Biochemist: The target is an archaeal alanyl-tRNA editing protein, with this sequence: MGTETLFWKDSYMKEFEARVVSVNGKEVALDRTCFFPQGGGQVGDTGFLNDVRVVDTRKDAEYNITHFLENDAQFKVGDAARGGIDWEKRYRTMRLHSAAHVVYYLMIDVFGEGCRLASSGIVNEKKDITDYLTESFDRERLAVVESRANELIKKGGEIRTWSDESKSNYRYWEVDGFPKMPCGGTHPKRLEEIGEIIVVRGKKPGAGKERVEITLK

The starting minibinder is: HIDFKKYSLAELLEMFYEYFQMTGYDPMGVSADDDDSMDEEMLEKVRVLIDLFNYIMMLRRAQ

Predicted complex (target, then binder):
Amino acid sequence: MGTETLFWKDSYMKEFEARVVSVNGKEVALDRTCFFPQGGGQVGDTGFLNDVRVVDTRKDAEYNITHFLENDAQFKVGDAARGGIDWEKRYRTMRLHSAAHVVYYLMIDVFGEGCRLASSGIVNEKKDITDYLTESFDRERLAVVESRANELIKKGGEIRTWSDESKSNYRYWEVDGFPKMPCGGTHPKRLEEIGEIIVVRGKKPGAGKERVEITLK
Amino acid sequence: HIDFKKYSLAELLEMFYEYFQMTGYDPMGVSADDDDSMDEEMLEKVRVLIDLFNYIMMLRRAQ
Repeated sequence: MGTETLFWKDSYMKEFEARVVSVNGKEVALDRTCFFPQGGGQVGDTGFLNDVRVVDTRKDAEYNITHFLENDAQFKVGDAARGGIDWEKRYRTMRLHSAAHVVYYLMIDVFGEGCRLASSGIVNEKKDITDYLTESFDRERLAVVESRANELIKKGGEIRTWSDESKSNYRYWEVDGFPKMPCGGTHPKRLEEIGEIIVVRGKKPGAGKERVEITLK
Repeated sequence: HIDFKKYSLAELLEMFYEYFQMTGYDPMGVSADDDDSMDEEMLEKVRVLIDLFNYIMMLRRAQ
């Protein structure tokens, strides 16, 4: 019913052709797109439609995706458009997003079953920020999380992303050794693509909560 | 507030995806504290989504 989501068919697709479905000032909707719309903490993509910069990408509840242009659109409904995402930005975001999932499971393993999400995080091309509820927190255990995450990444393996056939917009992320995780973001195909990560304690967000920040080395 | 103990895992997953669809957020990607554009009603739905995620993941680990 919504926009055809090319990024779920192939998260490495960087360029595409589409037709303009609607235009409202700086806002353009297409019949299909590679542009990931902001959601699940993953930032929306930037890039180009023809020669016009896309500065943000958003979605509504029906998964209609809107591309926000830098300037008022010169497009008309029915026009063909060629789009391209800022790939380096997107690829770094994908690496950090999968890193966040690996770290999540290792936080639970290392800090124990009382450790759980306090709030979901924000992932962009620079870092992931995730807050946890936990009764205790220390640098030594966080260093163990970092070390184990980097061992898994270096060992490598397939990252599987898939959807339930009955509900195609309900997507999962899965790697060997961990339960599947609901996630509709974009991810690399292999753990080793994440590269080495740094996992640090962020500024304490509140009582009983601890912030964990992930960056790429 | 919802008493998750009263529901099966299948029911909880359905609730999770309903809240996921209502909010457009998955639990690993949103910080309610950092999104000033959300109104209070949406923030409450995101909190329910996170609570569902945590509970579902706890149940899956126990199995």

Structural biologist: Every structure here is predicted, and each mutation's effect comes from comparing modelled interfaces, not from measurement.

Biochemist: The first round is E18K, in the binder's first helix. What does reversing that charge do?

Structural biologist: Binding is expected to stay about the same. The binder cannot be placed reliably on the target with either residue, so there are no contacts to compare. The starting design stays.

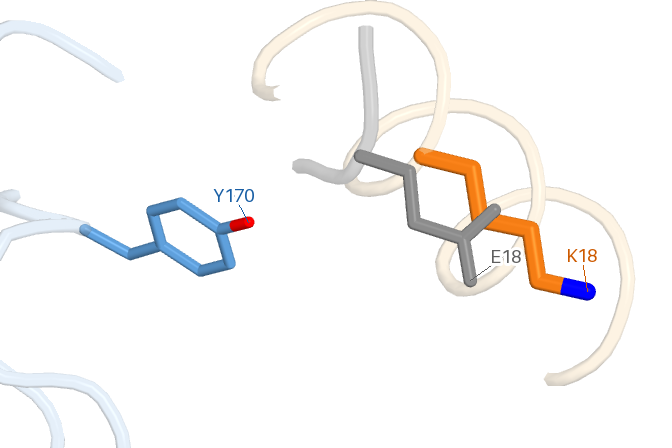
E18K with target Y170, showing the old side chain in gray, the new one in orange and the target in blue. The close-ups each come from a single predicted structure, whose polar contacts are dashed; a bond that most other predictions lack is treated as absent in the text.

Biochemist: What about M57Q, in the third helix?

Structural biologist: That is expected to be a stronger binder, and it becomes the best design so far. It now adopts a credible pose, with Q57 hydrogen-bonding to target Y105. An amide offers the tyrosine hydroxyl a better partner than methionine does, which may help position the helix.

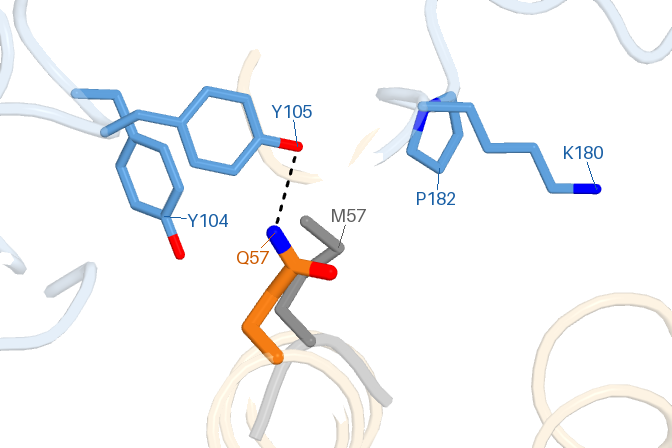
M57Q with target Y104, Y105, K180 and P182.

Biochemist: With Q57 in place, how does F53K fare, a turn away on that helix?

Structural biologist: A far weaker binder is expected, so F53 stays. Its ring rests against target Y104, L117, M181 and P182, and with lysine the pose becomes uncertain. Burying a charge in that hydrophobic patch is probably costly.

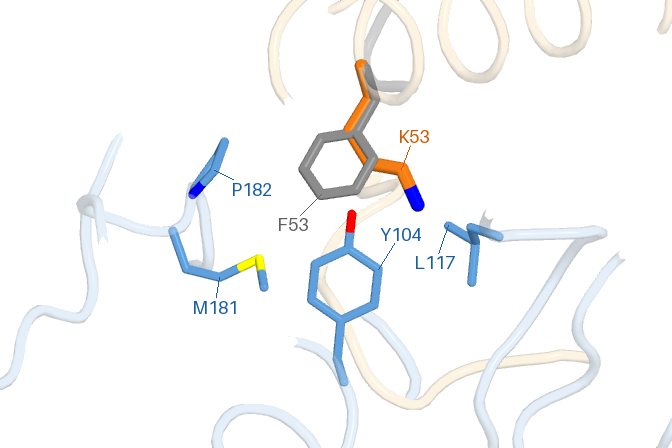
F53K laid onto the earlier design's pose, with target Y104, L117, M181 and P182.

Biochemist: And N54M, next door?

Structural biologist: It is expected to bind far more weakly and is dropped. Binder N54 lies against target R116 and L117 and hydrogen-bonds to the L117 backbone. Methionine leaves no dependable pose, plausibly because it cannot replace the amide's bond to that strand.

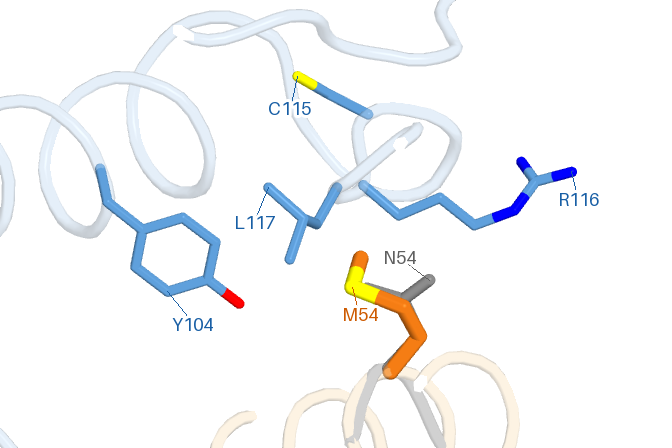
N54M laid onto the earlier design's pose, with target Y104, C115, R116 and L117.

Biochemist: F20Y adds a hydroxyl in the first helix. What follows?

Structural biologist: No real change in binding is expected, so F20 remains. It contacts target N169 and Y170. Tyrosine keeps the Y170 contact and hydrogen-bonds to the N169 backbone, but that bond may only repay the cost of taking the hydroxyl out of water.

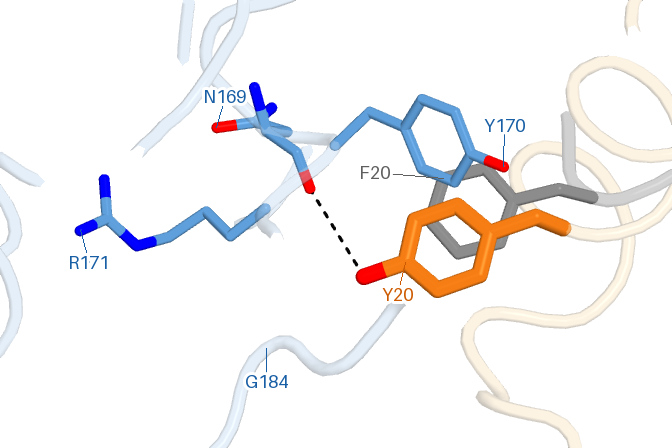
F20Y with target N169, Y170, R171 and G184.

Biochemist: How about Y17V, on the same helix?

Structural biologist: The prediction is a weaker binder, and Y17 is kept. The tyrosine leans on K167 and Y170 in a target loop, whereas the valine variant has no reliable placement. Valine is probably too short to reach that loop, and it is also a poor helix former.

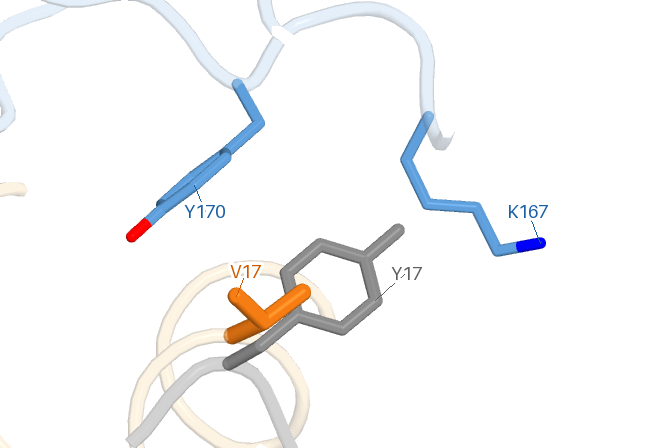
Y17V with target K167 and Y170.

Biochemist: What happens with F53I?

Structural biologist: This is expected to be a far weaker binder, so it is set aside. The phenylalanine's fit against target Y104, L117, M181 and P182 gives way to an uncertain pose. Since isoleucine is hydrophobic too, the patch seems to need the ring's size or flat shape.

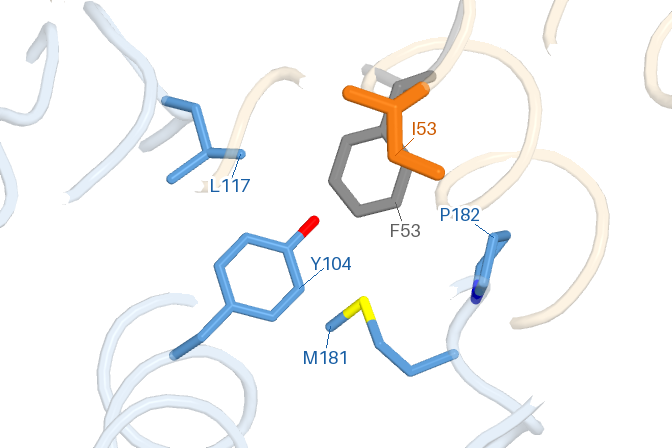
F53I with target Y104, L117, M181 and P182.

Biochemist: And M28D, in the loop after the binder's first helix?

Structural biologist: Weaker binding is expected, and M28 stays. Methionine nestles among target H101, Y104, L117 and M181. Aspartate instead hydrogen-bonds to target H97, and the backbone bond from binder G29 to target G41 disappears. A short, charged side chain apparently cannot hold the loop in this largely nonpolar pocket.

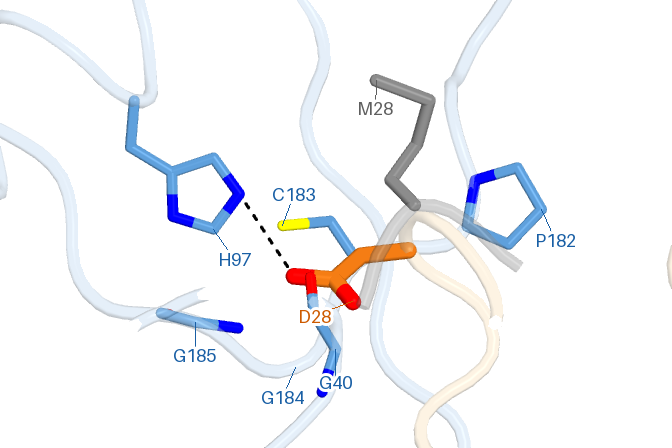
M28D, with the old binder laid onto the new pose, beside target G40, H97 and P182 to G185.

Biochemist: Further along that loop, what does S31Q do?

Structural biologist: It is expected to bind about equally well and is not carried forward. Serine only grazes target S120, and glutamine just brushes target Q38, S120 and I122. The extra length seems to find nothing substantial to grip.

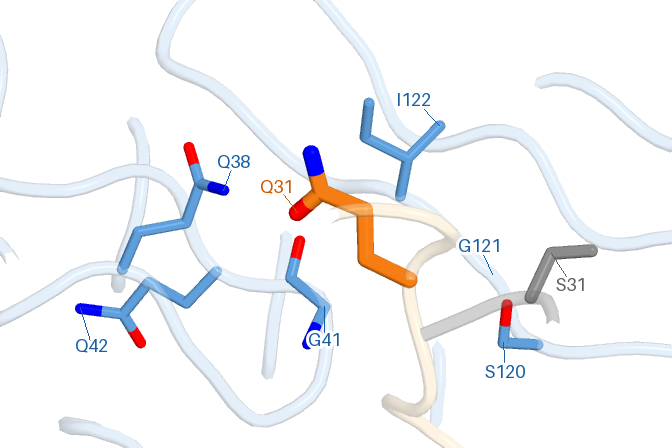
S31Q, with the old binder laid onto the new pose, beside target Q38, S120 and I122.

Biochemist: This round puts F16E in the first helix. How does it compare?

Structural biologist: It is expected to be a far stronger binder, and it becomes the best design so far. Phenylalanine contacts target Y170 and P182, while glutamate keeps only P182. Binder Y17 gains a hydrogen bond to the target S168 backbone, and binder Q57 trades its bond to target Y105 for contact with Y104. Binder G29 loses its bond to target G41. Removing the ring may let the helix settle differently, though these mixed changes hardly explain so large a gain.

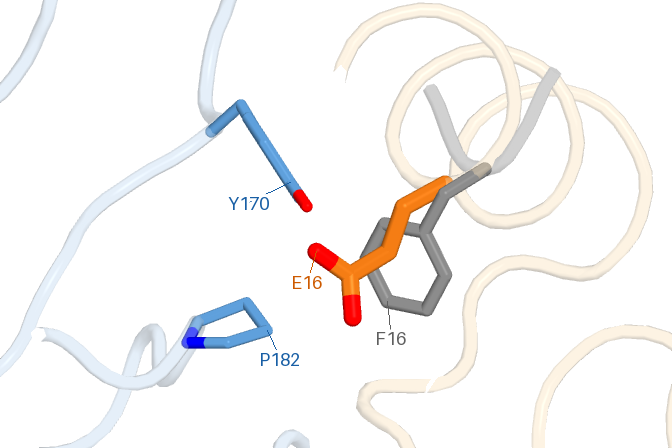
F16E with target Y170 and P182.

Biochemist: On that background, what about M28Y?

Structural biologist: A weaker binder is expected, so methionine is retained. Tyrosine still touches target H101, Y104, L117 and M181, but the position's backbone bond to target S120 goes. Although binder G29 and V30 gain backbone bonds, binder E16, Y17 and D26 lose their links to target P182, S168 and G40, respectively. The rigid ring may fit only by shifting the rest of the binder.

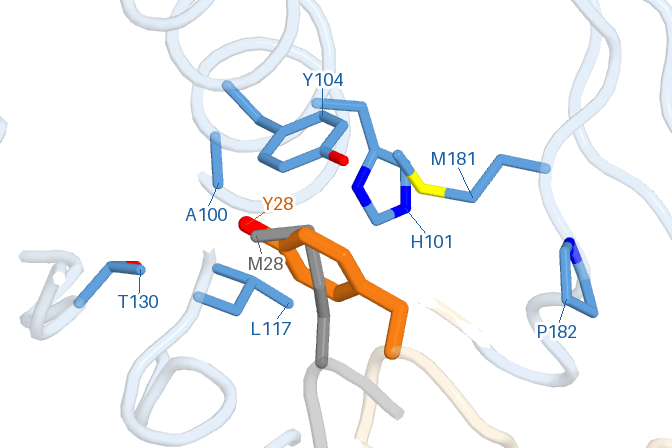
M28Y with target H101, Y104, L117 and M181.

Biochemist: And F53V?

Structural biologist: That variant is expected to bind far more weakly and is dropped. Valine merely skims target L117 and M181, losing Y104 and P182. Elsewhere, the same contacts come and go as with M28Y. The small side chain probably leaves the patch underfilled.

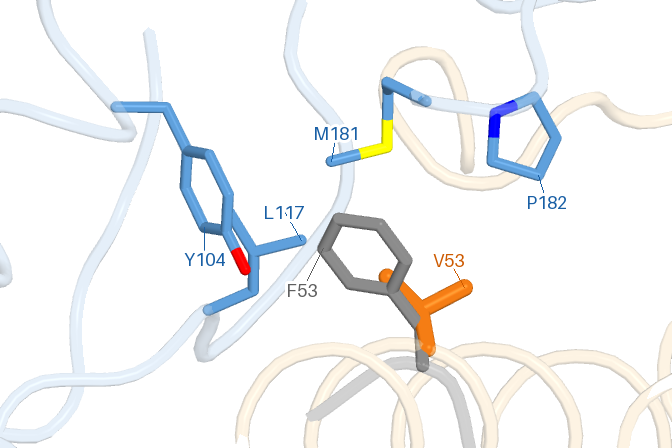
F53V with target Y104, L117, M181 and P182.

Biochemist: What does L13E do, in the first helix?

Structural biologist: Stronger binding is expected, making this the best design so far. Leucine has no consistent partner, whereas glutamate forms a salt bridge with target K180. Binder Q57 also gains hydrogen bonds to target Y105 and the K180 backbone, although binder D26 and S31 lose contacts. An acid near that lysine plausibly helps draw this side of the interface together.

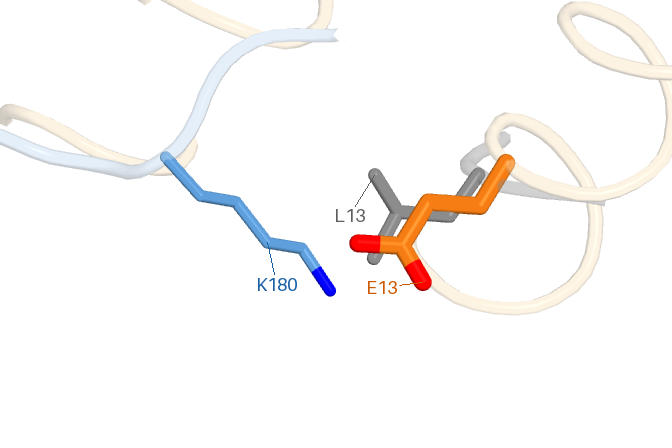
L13E with target K180.

Biochemist: Keeping E13, how does D35L fare in the second helix?

Structural biologist: It is expected to be a stronger binder and takes over as the best design so far. Aspartate makes no lasting contact, and leucine only brushes target A118 and S119. However, binder M28 gains contact with target S120, and binder G29 and S31 form backbone bonds with target G41 and S120, while the E13 salt bridge is lost. The benefit may be indirect, through a better seated binder loop.

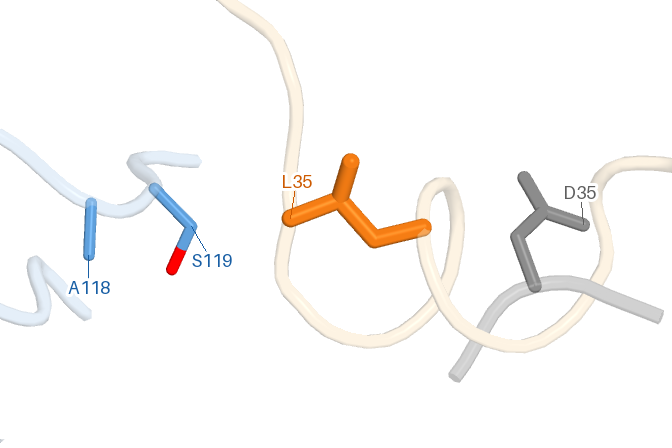
D35L with target A118 and S119.

Biochemist: What about R61F, near the end of the third helix?

Structural biologist: Predicted binding is essentially unchanged, so R61 stays. Arginine touches target I108 and forms a salt bridge with D109, while phenylalanine lies against target Y105, I108 and P179. Binder E13 regains its salt bridge, but binder E16 and Q57 lose contacts. The gains and losses appear to cancel.

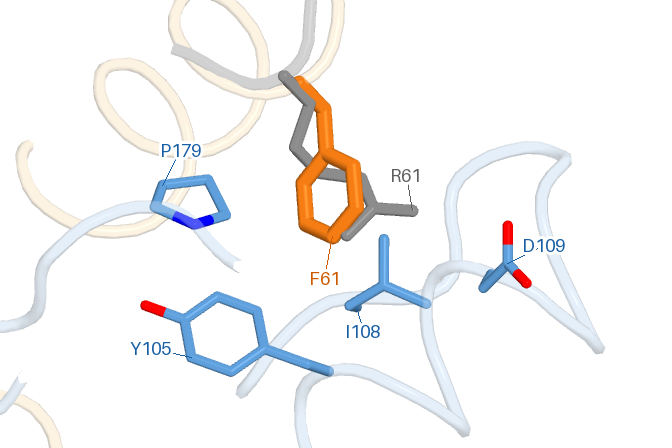
R61F with target Y105, I108, D109 and P179.

Biochemist: How does F53I behave in the current background?

Structural biologist: It is expected to be a weaker binder, and F53 is kept. Of the ring's partners, isoleucine retains only target P182. Some polar contacts appear elsewhere, but binder M28 loses target A100 and H101, and binder E16 loses target P182. The ring may therefore support its neighbors' packing as well.

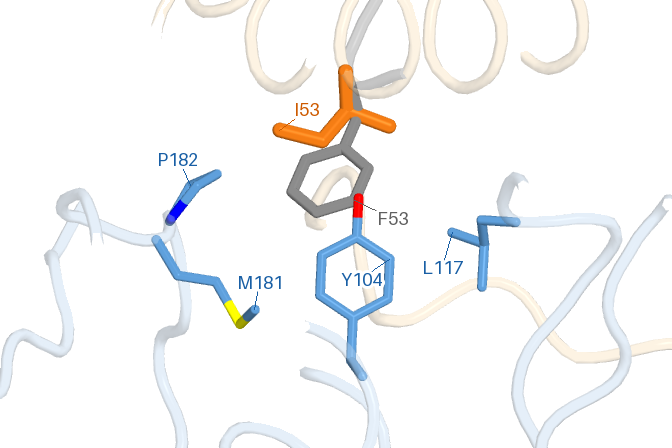
F53I with target Y104, L117, M181 and P182.

Biochemist: And Q57E, from amide to acid?

Structural biologist: About the same strength is expected, so Q57 remains. Glutamine hydrogen-bonds to target Y105 and the K180 backbone, while glutamate only grazes target Y104, Y105, P179 and K180. Binder E13 recovers its salt bridge, and binder D26 replaces E16 against target P182. Those shifts may compensate, so the glutamine's bonds do not look essential here.

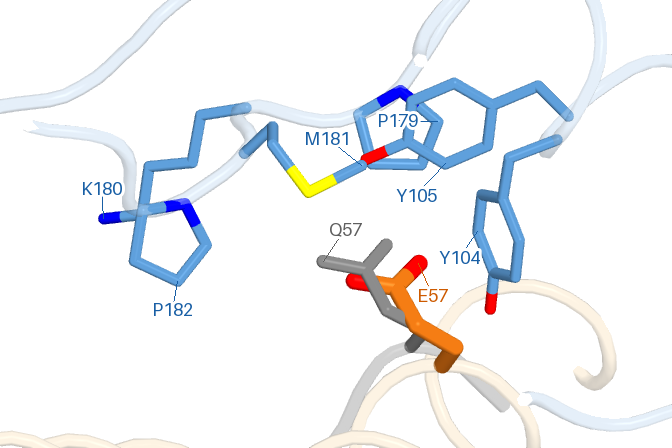
Q57E with target Y104, Y105 and P179 to P182.

Biochemist: Which design comes out best overall?

Structural biologist: The one combining M57Q, F16E, L13E and D35L. It has a confidently predicted interface and is expected to be a far stronger binder than the start. Its sequence is: HIDFKKYSLAELEEMEYEYFQMTGYDPMGVSADDLDSMDEEMLEKVRVLIDLFNYIQMLRRAQ

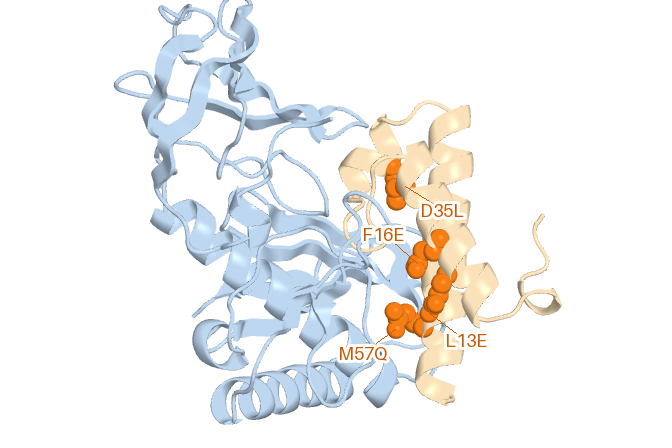
The whole final complex, with the target pale blue, the binder pale orange and side chains that differ from the start as orange spheres.

Biochemist: So what does this target want from a binder?

Structural biologist: The predictions favor a hydrophobic center, with phenylalanine at binder position 53 and flexible methionine at 28 sharing target Y104, L117 and M181. Beside it, the amide of binder N54 bonds to the target L117 backbone, and binder residues 29 to 31 pair their backbone with target G41 and S120. Leucine is preferred to aspartate at binder position 35, perhaps because it helps seat that loop.

On the first helix, they favor aromatic rings at 17 and 20 against the target loop from K167 to Y170, and glutamates at 13 and 16. In the final model, binder E16 hydrogen-bonds to target Y170 and binder E14 pairs with target K167, while the E13 salt bridge comes and goes between variants. The third helix has some latitude, accepting glutamine or glutamate at 57 and arginine or phenylalanine at 61.

The predictions argue against a charge at binder position 28 or 53, tyrosine at 28, methionine at 54, and smaller branched side chains in place of the rings at 17 and 53.